Designing a minibinder against SirA, mutant by mutant

A helical phenylalanine stood out at the target site, in the company of tyrosines, histidines, aliphatic side chains and several charged residues. It belonged to SirA, the sporulation inhibitor of replication protein from Bacillaceae, which was paired here with a 64-residue minibinder.

Target sequence: MRNYDIYLIEKEVAFHYFGREQVLYHFFVEASRPVPSLVEIIDRQYKYITRTIPFHVFDYHMNKIDSKQKGFKMKKEKQQLTIYSTGSRAVVTNKGRRLSLISTGSFEAEILVFEHLRKIESSFLAVDLEGNSIGWLSPIKQAHYI

Starting binder: QIEFTGDNYIPIFFKNNSELFYEIKKDGKIDPDKPLSEVDYDKLDDEDKEIYDKAMEYIKEVNK

A model of the two together, with the target as the first chain:
């Protein structure tokens, strides 16, 4: 079982922290269980570095997929989308500024989720708190020196 | 450059693309004289100065 927290990062922040993702990783660790005296500060920073995820747009685009042709089934709820294949299952839950992705079995269902997220925005960041890993769903374009 | 040698950290981000960053040691203490990053306080706007001051207050409290 794989558990990802997916954030939509402000483009300027994503640009600045490309190559320094461990700083963002440790921030999201703290933001998930903030020190009580810093809760207000962490919340302001969280809203500064992230954007509200357009889950309705994502859900709309997922519903347009020809699931029979691709071998996927989908179950839709108000704030949750479940994707199934023969050997894979992905549950996406909307938390507003964060998506919770729970993935089991093979990778087909979670890859489909990632592919459609990156089509909406370029600065999605996936955090695996249990696996101590972090990664962008799309390449982050670096500033040109010129 | 931030050097990661521990398991837990306190990162505080500022709008001028700087950060206040400390390691939380295994005993739960933080050395206020060993920041992992440098912040020019005078370049922070008023909102970020408030955040900086509150974070430093926390760091002092955790060592008591």

Every structure and outcome below was computed, and none was confirmed by experiment. Each mutant was made from the best design up to that point, the incumbent, and compared with it.

Mutant 1. With isoleucine 2 changed to glutamate in a binder loop, predicted binding stayed about level. The mutation swapped a hydrophobic side chain for an acidic one, but neither version could be placed reliably on SirA, so there were no trustworthy contacts to compare. The starting design remained the incumbent.

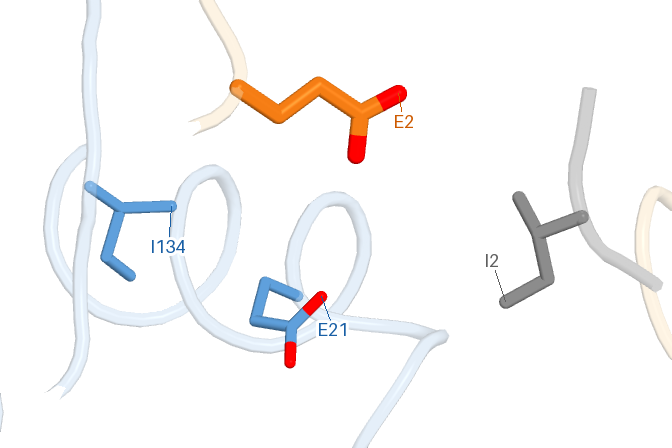
Isoleucine 2 (old side chain, gray) to glutamate (new, orange), with target Glu21 and Ile134 in blue and the old binder laid onto the new pose. In every panel, a dashed line is a polar contact in that particular model; the text counts only contacts that most of the models share.

Mutant 2. Per the model, phenylalanine 21 to isoleucine, in the binder's second strand, greatly boosted affinity. The previously unplaced binder now took up a well-defined position, with Ile21 resting against target Val23. A compact, branched side chain probably fitted beside that valine better than a broad aromatic ring. This mutant became the incumbent.

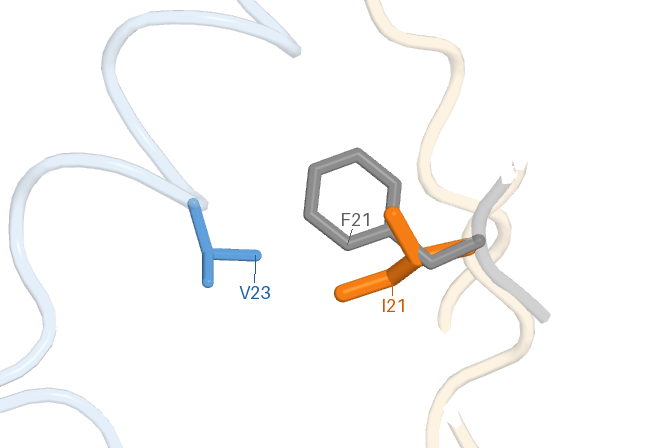
Phenylalanine 21 to isoleucine, with target Val23.

Mutant 3. Glutamate 19 to aspartate, in the same strand, was a loss for predicted binding. Glu19 had lain against target Tyr17, hydrogen-bonded to it and formed a salt bridge with target Arg20. With Asp19, the binder's placement became uncertain. Aspartate kept the charge but was one carbon shorter, which suggested that reach mattered here. Glu19 stayed.

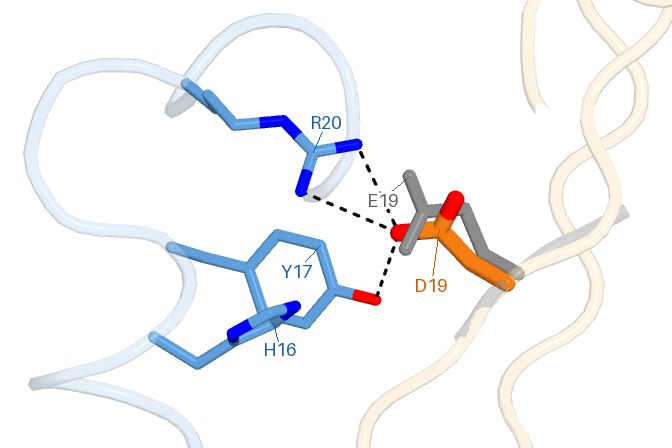
Glutamate 19 to aspartate, with target His16, Tyr17 and Arg20.

Mutant 4. Carrying phenylalanine 4 to leucine, the binder was predicted to hold SirA more loosely. From its loop, Phe4 had touched target Gln22, Val23 and His26, whereas Leu4 no longer reached Gln22. A salt bridge appeared elsewhere, between binder Lys54 and target Glu40, but apparently did not make up for the ring's wider coverage. The mutation was dropped.

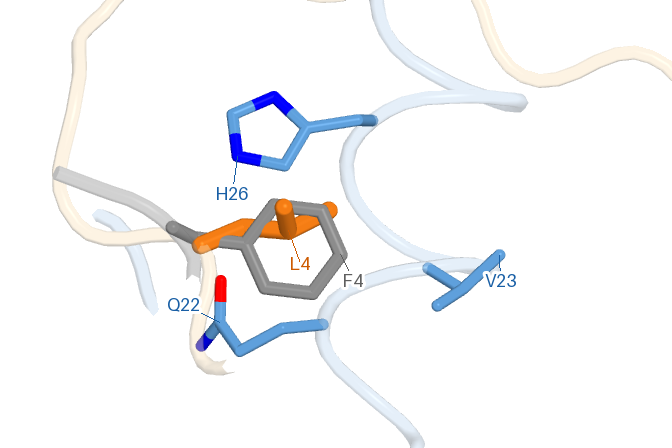
Phenylalanine 4 to leucine, with target Gln22, Val23 and His26.

Mutant 5. For proline 11 to tyrosine, in the binder's first strand, computed affinity decreased sharply relative to the incumbent. Pro11 had nestled against the rings of target His26 and Phe27, while the mutant had no dependable docking position. Tyrosine was probably too large for that space. Pro11 was retained.

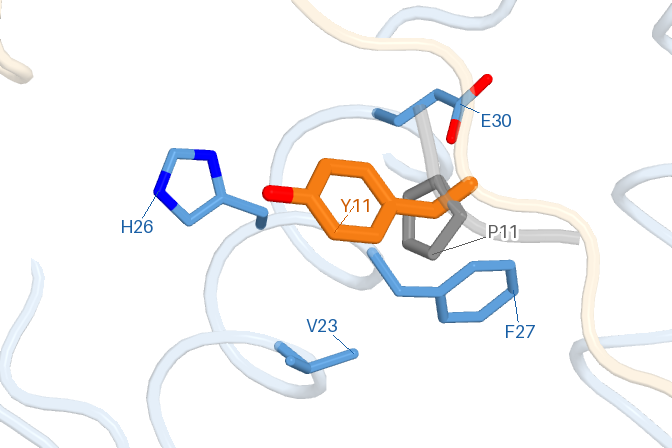
Proline 11 to tyrosine, with target Val23, His26, Phe27 and Glu30.

Mutant 6. With tyrosine 9 changed to phenylalanine in the first strand, predicted binding fell steeply. Binder Tyr9 had leaned on target His26, and without its hydroxyl the complex could no longer be modelled with confidence. No hydrogen bond from that hydroxyl to SirA had been seen, so the contacts did not explain so large a loss. The incumbent stood.

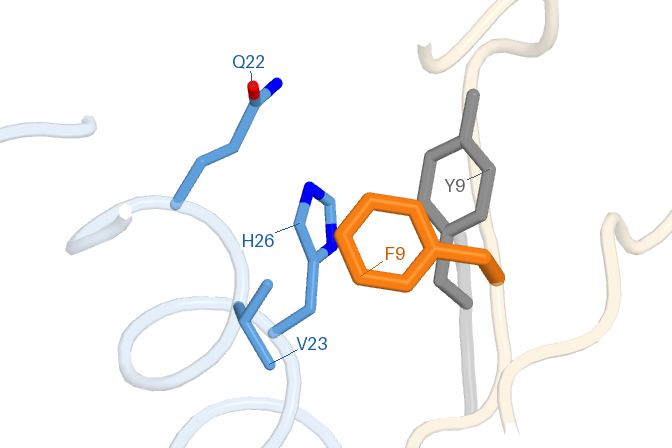
Tyrosine 9 to phenylalanine, with target Gln22, Val23 and His26.

Mutant 7. According to the model, isoleucine 24 to methionine greatly lowered affinity. Binder Ile24 sat in a loop and made no consistent contact with SirA, yet the mutant lost its defined placement. Direct contacts offered no explanation, although the branched isoleucine may have supported the binder's own shape better than flexible methionine. Ile24 was kept.

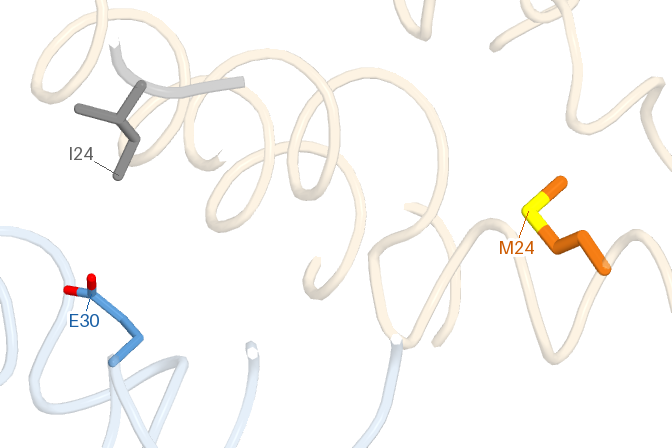
Isoleucine 24 to methionine, laid onto the incumbent's pose, with target Glu30.

Mutant 8. Isoleucine 12 to serine together with lysine 15 to phenylalanine was a large loss for predicted binding. Ile12, in the binder's first strand, had contacted target Gln45, and Lys15, in the following loop, had lain against target Tyr48. The double mutant found no reliable position. Either mutation could have disturbed this stretch of the interface, and both were discarded.

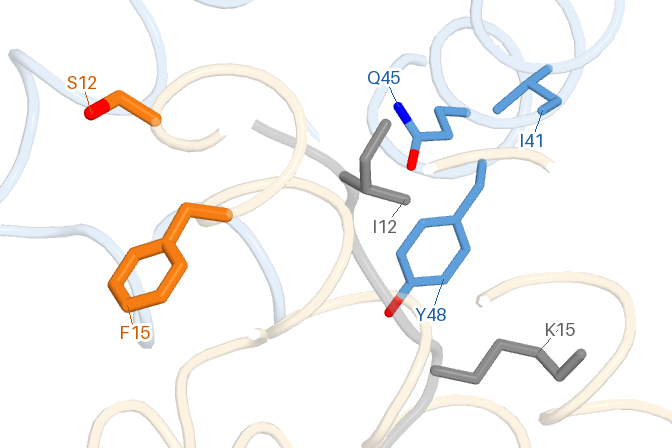
Isoleucine 12 to serine and lysine 15 to phenylalanine, laid onto the incumbent's pose, with target Ile41, Gln45 and Tyr48.

Mutant 9. Given asparagine 8 to arginine, the binder was predicted to grip SirA far more tightly. Loop residue Asn8 had lacked a regular partner, whereas Arg8 formed a salt bridge with target Glu30, plausibly anchoring the loop. Packing shifted too: binder Ile10 moved from target Leu38 to Ile42, and binder Phe13 and Ile24 picked up target Tyr48 and Glu30, respectively. Binder Pro11 let go of target His26, and binder Tyr58 of target Val35. This mutant, still carrying Ile21, became the incumbent.

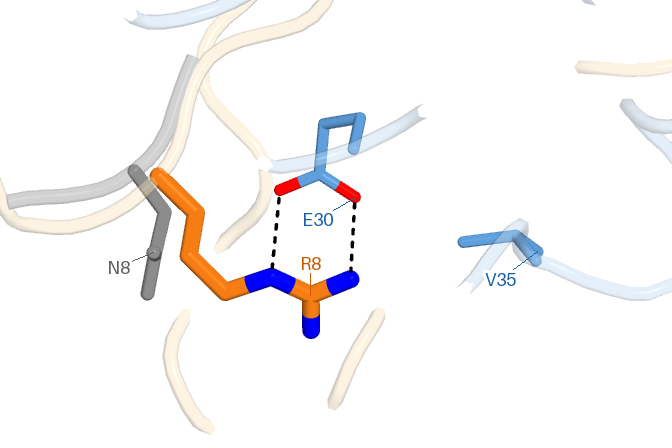
Asparagine 8 to arginine, with target Glu30 and Val35.

Mutant 10. For isoleucine 10 to threonine, in the first strand, modelled affinity decreased. Binder Ile10 had pressed against target Glu30 and Ile42, while Thr10 only grazed target Leu38. Among other shifts, binder Tyr58 gave up target Glu40 and Ile41 for Val35. The smaller, more polar threonine probably filled this partly hydrophobic spot less well, and it was not kept.

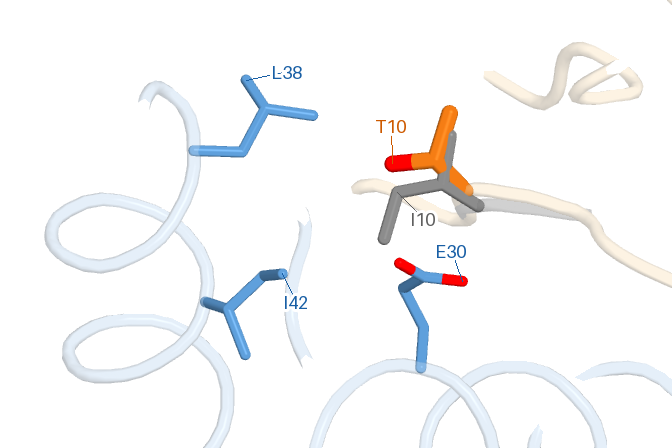
Isoleucine 10 to threonine, with target Glu30, Leu38 and Ile42.

Mutant 11. With tyrosine 9 to aspartate and glutamate 19 to lysine both in place, predicted binding fell heavily, and the binder's position became unclear. One mutation removed the ring that had met target His26. The other reversed the charge that had paired with target Arg20, beside Tyr17. Both positions had been sensitive to gentler mutations, so the loss could not be assigned to either alone. The incumbent was unchanged.

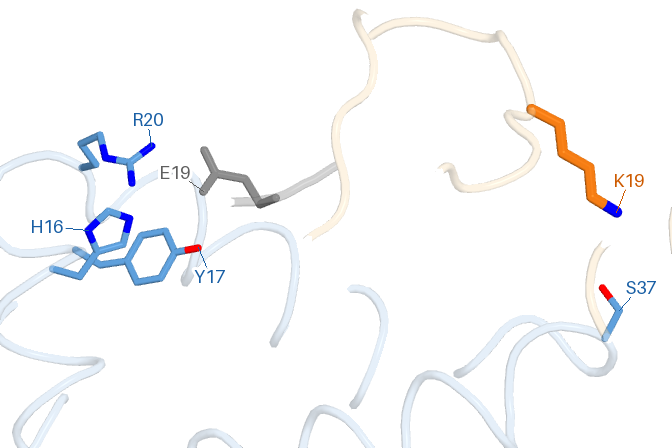
Glutamate 19 to lysine in the double mutant, laid onto the incumbent's pose, with target His16, Tyr17, Arg20 and Ser37.

Mutant 12. By the model's estimate, isoleucine 2 to glutamate, now made alongside Arg8 and Ile21, probably did not alter affinity. Binder Ile2 had made no lasting contact, and Glu2 gained a salt bridge with target Arg20. However, the bridge between binder Glu47 and target Arg44 disappeared, so the effects may have cancelled. The incumbent stayed as it was.

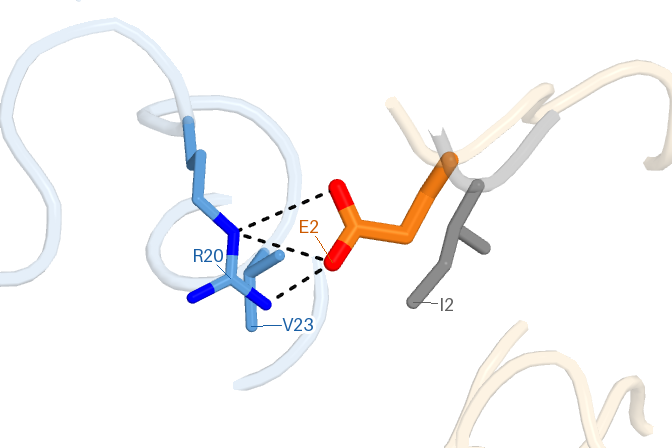
Isoleucine 2 to glutamate, with target Arg20 and Val23.

Mutant 13. Proline 11 to isoleucine was roughly neutral for predicted binding. Binder Pro11 had touched target Val23 and Phe27, and Ile11 touched His26 and Phe27. Binder Arg8 gained packing against target Glu30 and a hydrogen bond to the backbone of target Arg33, though close to that residue's positive charge. Meanwhile, binder Ile10 and Ile21 lost their packing. A modest aliphatic side chain seemed to fit, with gains offsetting losses, and Pro11 stayed.

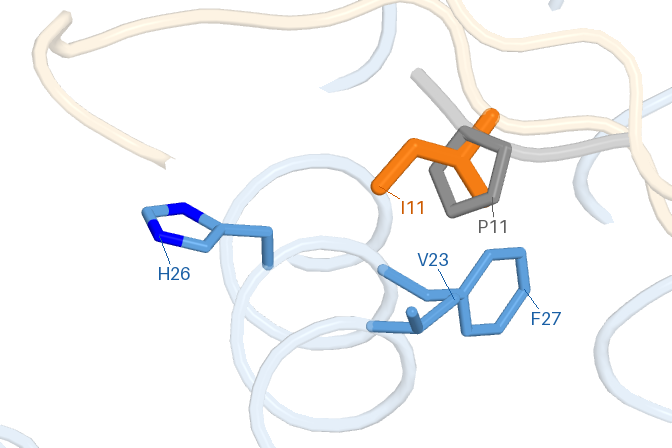
Proline 11 to isoleucine, with target Val23, His26 and Phe27.

Mutant 14. Bearing isoleucine 12 to tryptophan, the binder was expected to bind far more loosely. In this incumbent, Ile12 had only brushed target Gln45, yet with Trp12 no convincing complex emerged. Losing so light a contact hardly explained the result. More likely, the bulky indole crowded the interface or disturbed the first strand. The mutation was set aside.

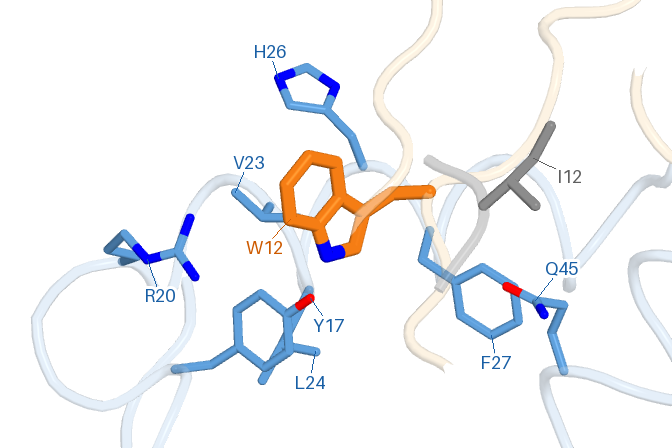
Isoleucine 12 to tryptophan, laid onto the incumbent's pose, with target residues including Tyr17, Val23, Phe27 and Gln45.

Mutant 15. For arginine 8 to lysine, computed affinity dropped far below the incumbent's. Although still positive, binder Lys8 failed to maintain the salt bridge with target Glu30. Binder Ile10 also lost target Glu30 and Ile42, and binder Ile24 lost Glu30. Since neither asparagine nor lysine had held this contact, arginine's longer reach and forked guanidinium group probably mattered more than charge alone. Arg8 remained.

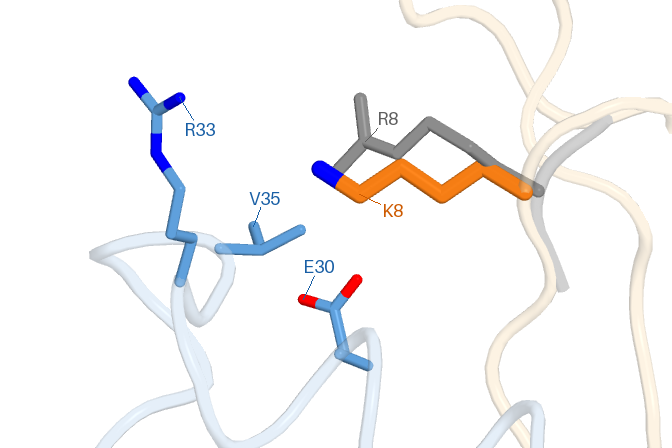
Arginine 8 to lysine, with target Glu30, Arg33 and Val35.

Mutant 16. With phenylalanine 13 changed to asparagine in the first strand, predicted binding plunged. Binder Phe13 had sat among target Tyr17, Val23, Leu24, Phe27, Gln45, Tyr48 and Ile49. Asn13 kept the backbone hydrogen bond to Gln45 and added a hydrogen bond to Tyr17, but packed against Tyr17 alone, and binder Ile10 lost its packing too. A small amide apparently could not replace a ring in this largely hydrophobic pocket. Phe13 was retained.

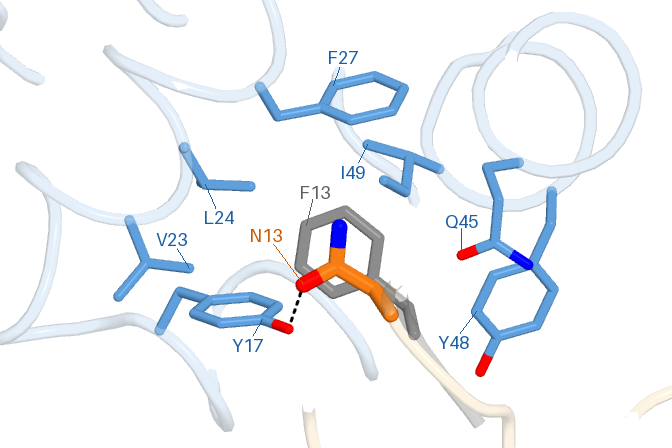
Phenylalanine 13 to asparagine, with target Tyr17, Val23, Leu24, Phe27, Gln45, Tyr48 and Ile49.

Mutant 17. Per the model, isoleucine 2 to glutamate combined with alanine 55 to leucine probably boosted affinity. Binder Glu2 again bridged to target Arg20, where Ile2 had lacked a partner. In the binder's helix, Ala55 had skimmed target Ile41, and Leu55 lightly touched Leu38 as well. Binder Pro11, Ile12 and Tyr58 gained packing against target His26, Gln45 and Val35, respectively, while binder Ile24 lost target Glu30 and Tyr58 lost target Glu40 and Ile41. Glu2 alone had made little difference to this incumbent, which pointed to Leu55, acting by itself or with Glu2. Both mutations were kept.

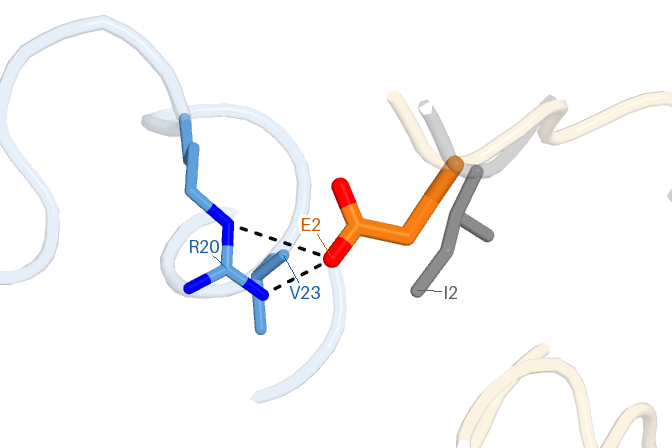
Isoleucine 2 to glutamate in the double mutant, with target Arg20 and Val23.

Mutant 17 was the best design overall, with a confidently modelled interface and far better predicted binding than the start. It carried isoleucine 2 to glutamate, asparagine 8 to arginine, phenylalanine 21 to isoleucine and alanine 55 to leucine.

Final binder: QEEFTGDRYIPIFFKNNSELIYEIKKDGKIDPDKPLSEVDYDKLDDEDKEIYDKLMEYIKEVNK

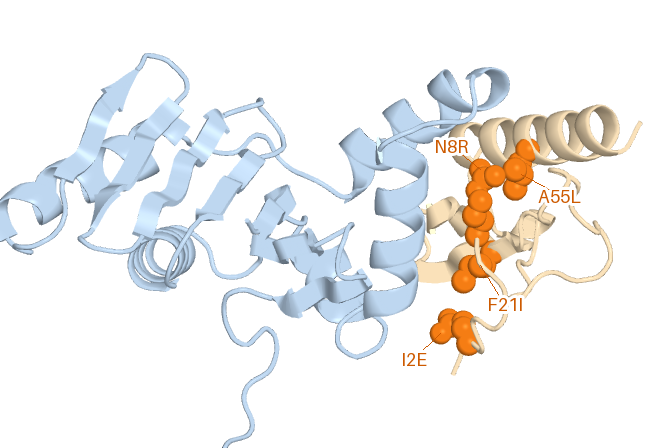
The whole final complex, with SirA in pale blue, the binder in pale orange and the side chains that differ from the start as orange spheres.

Against SirA, the predictions favored a largely hydrophobic binder strand laid on the target's helices. Its centerpiece was Phe13, in the pocket that included target Phe27, supported by tyrosine at position 9, isoleucines at 10 and 12, and proline or isoleucine at 11. Beside the strand, they favored an aromatic ring at binder position 4, against target Gln22, Val23 and His26, and a compact isoleucine at 21, against Val23.

The preferred charged partners were long ones: arginine at binder position 8 for target Glu30, and glutamate at 19 for target Tyr17 and Arg20. Leucine at 55, near target Leu38 and Ile41, was favored in combination with Glu2. The binder's helix also paired Glu47 and Glu50 with target Arg44, and Lys54 with target Glu40, though no mutant tested those positions.

The predictions argued against large aromatics at binder positions 11, 12 and 21, small polar residues at 10 and 13, and shorter side chains of the same charge at 8 and 19. They also disfavored some mutations that looked mild: leucine at 4, phenylalanine at 9 and methionine at 24.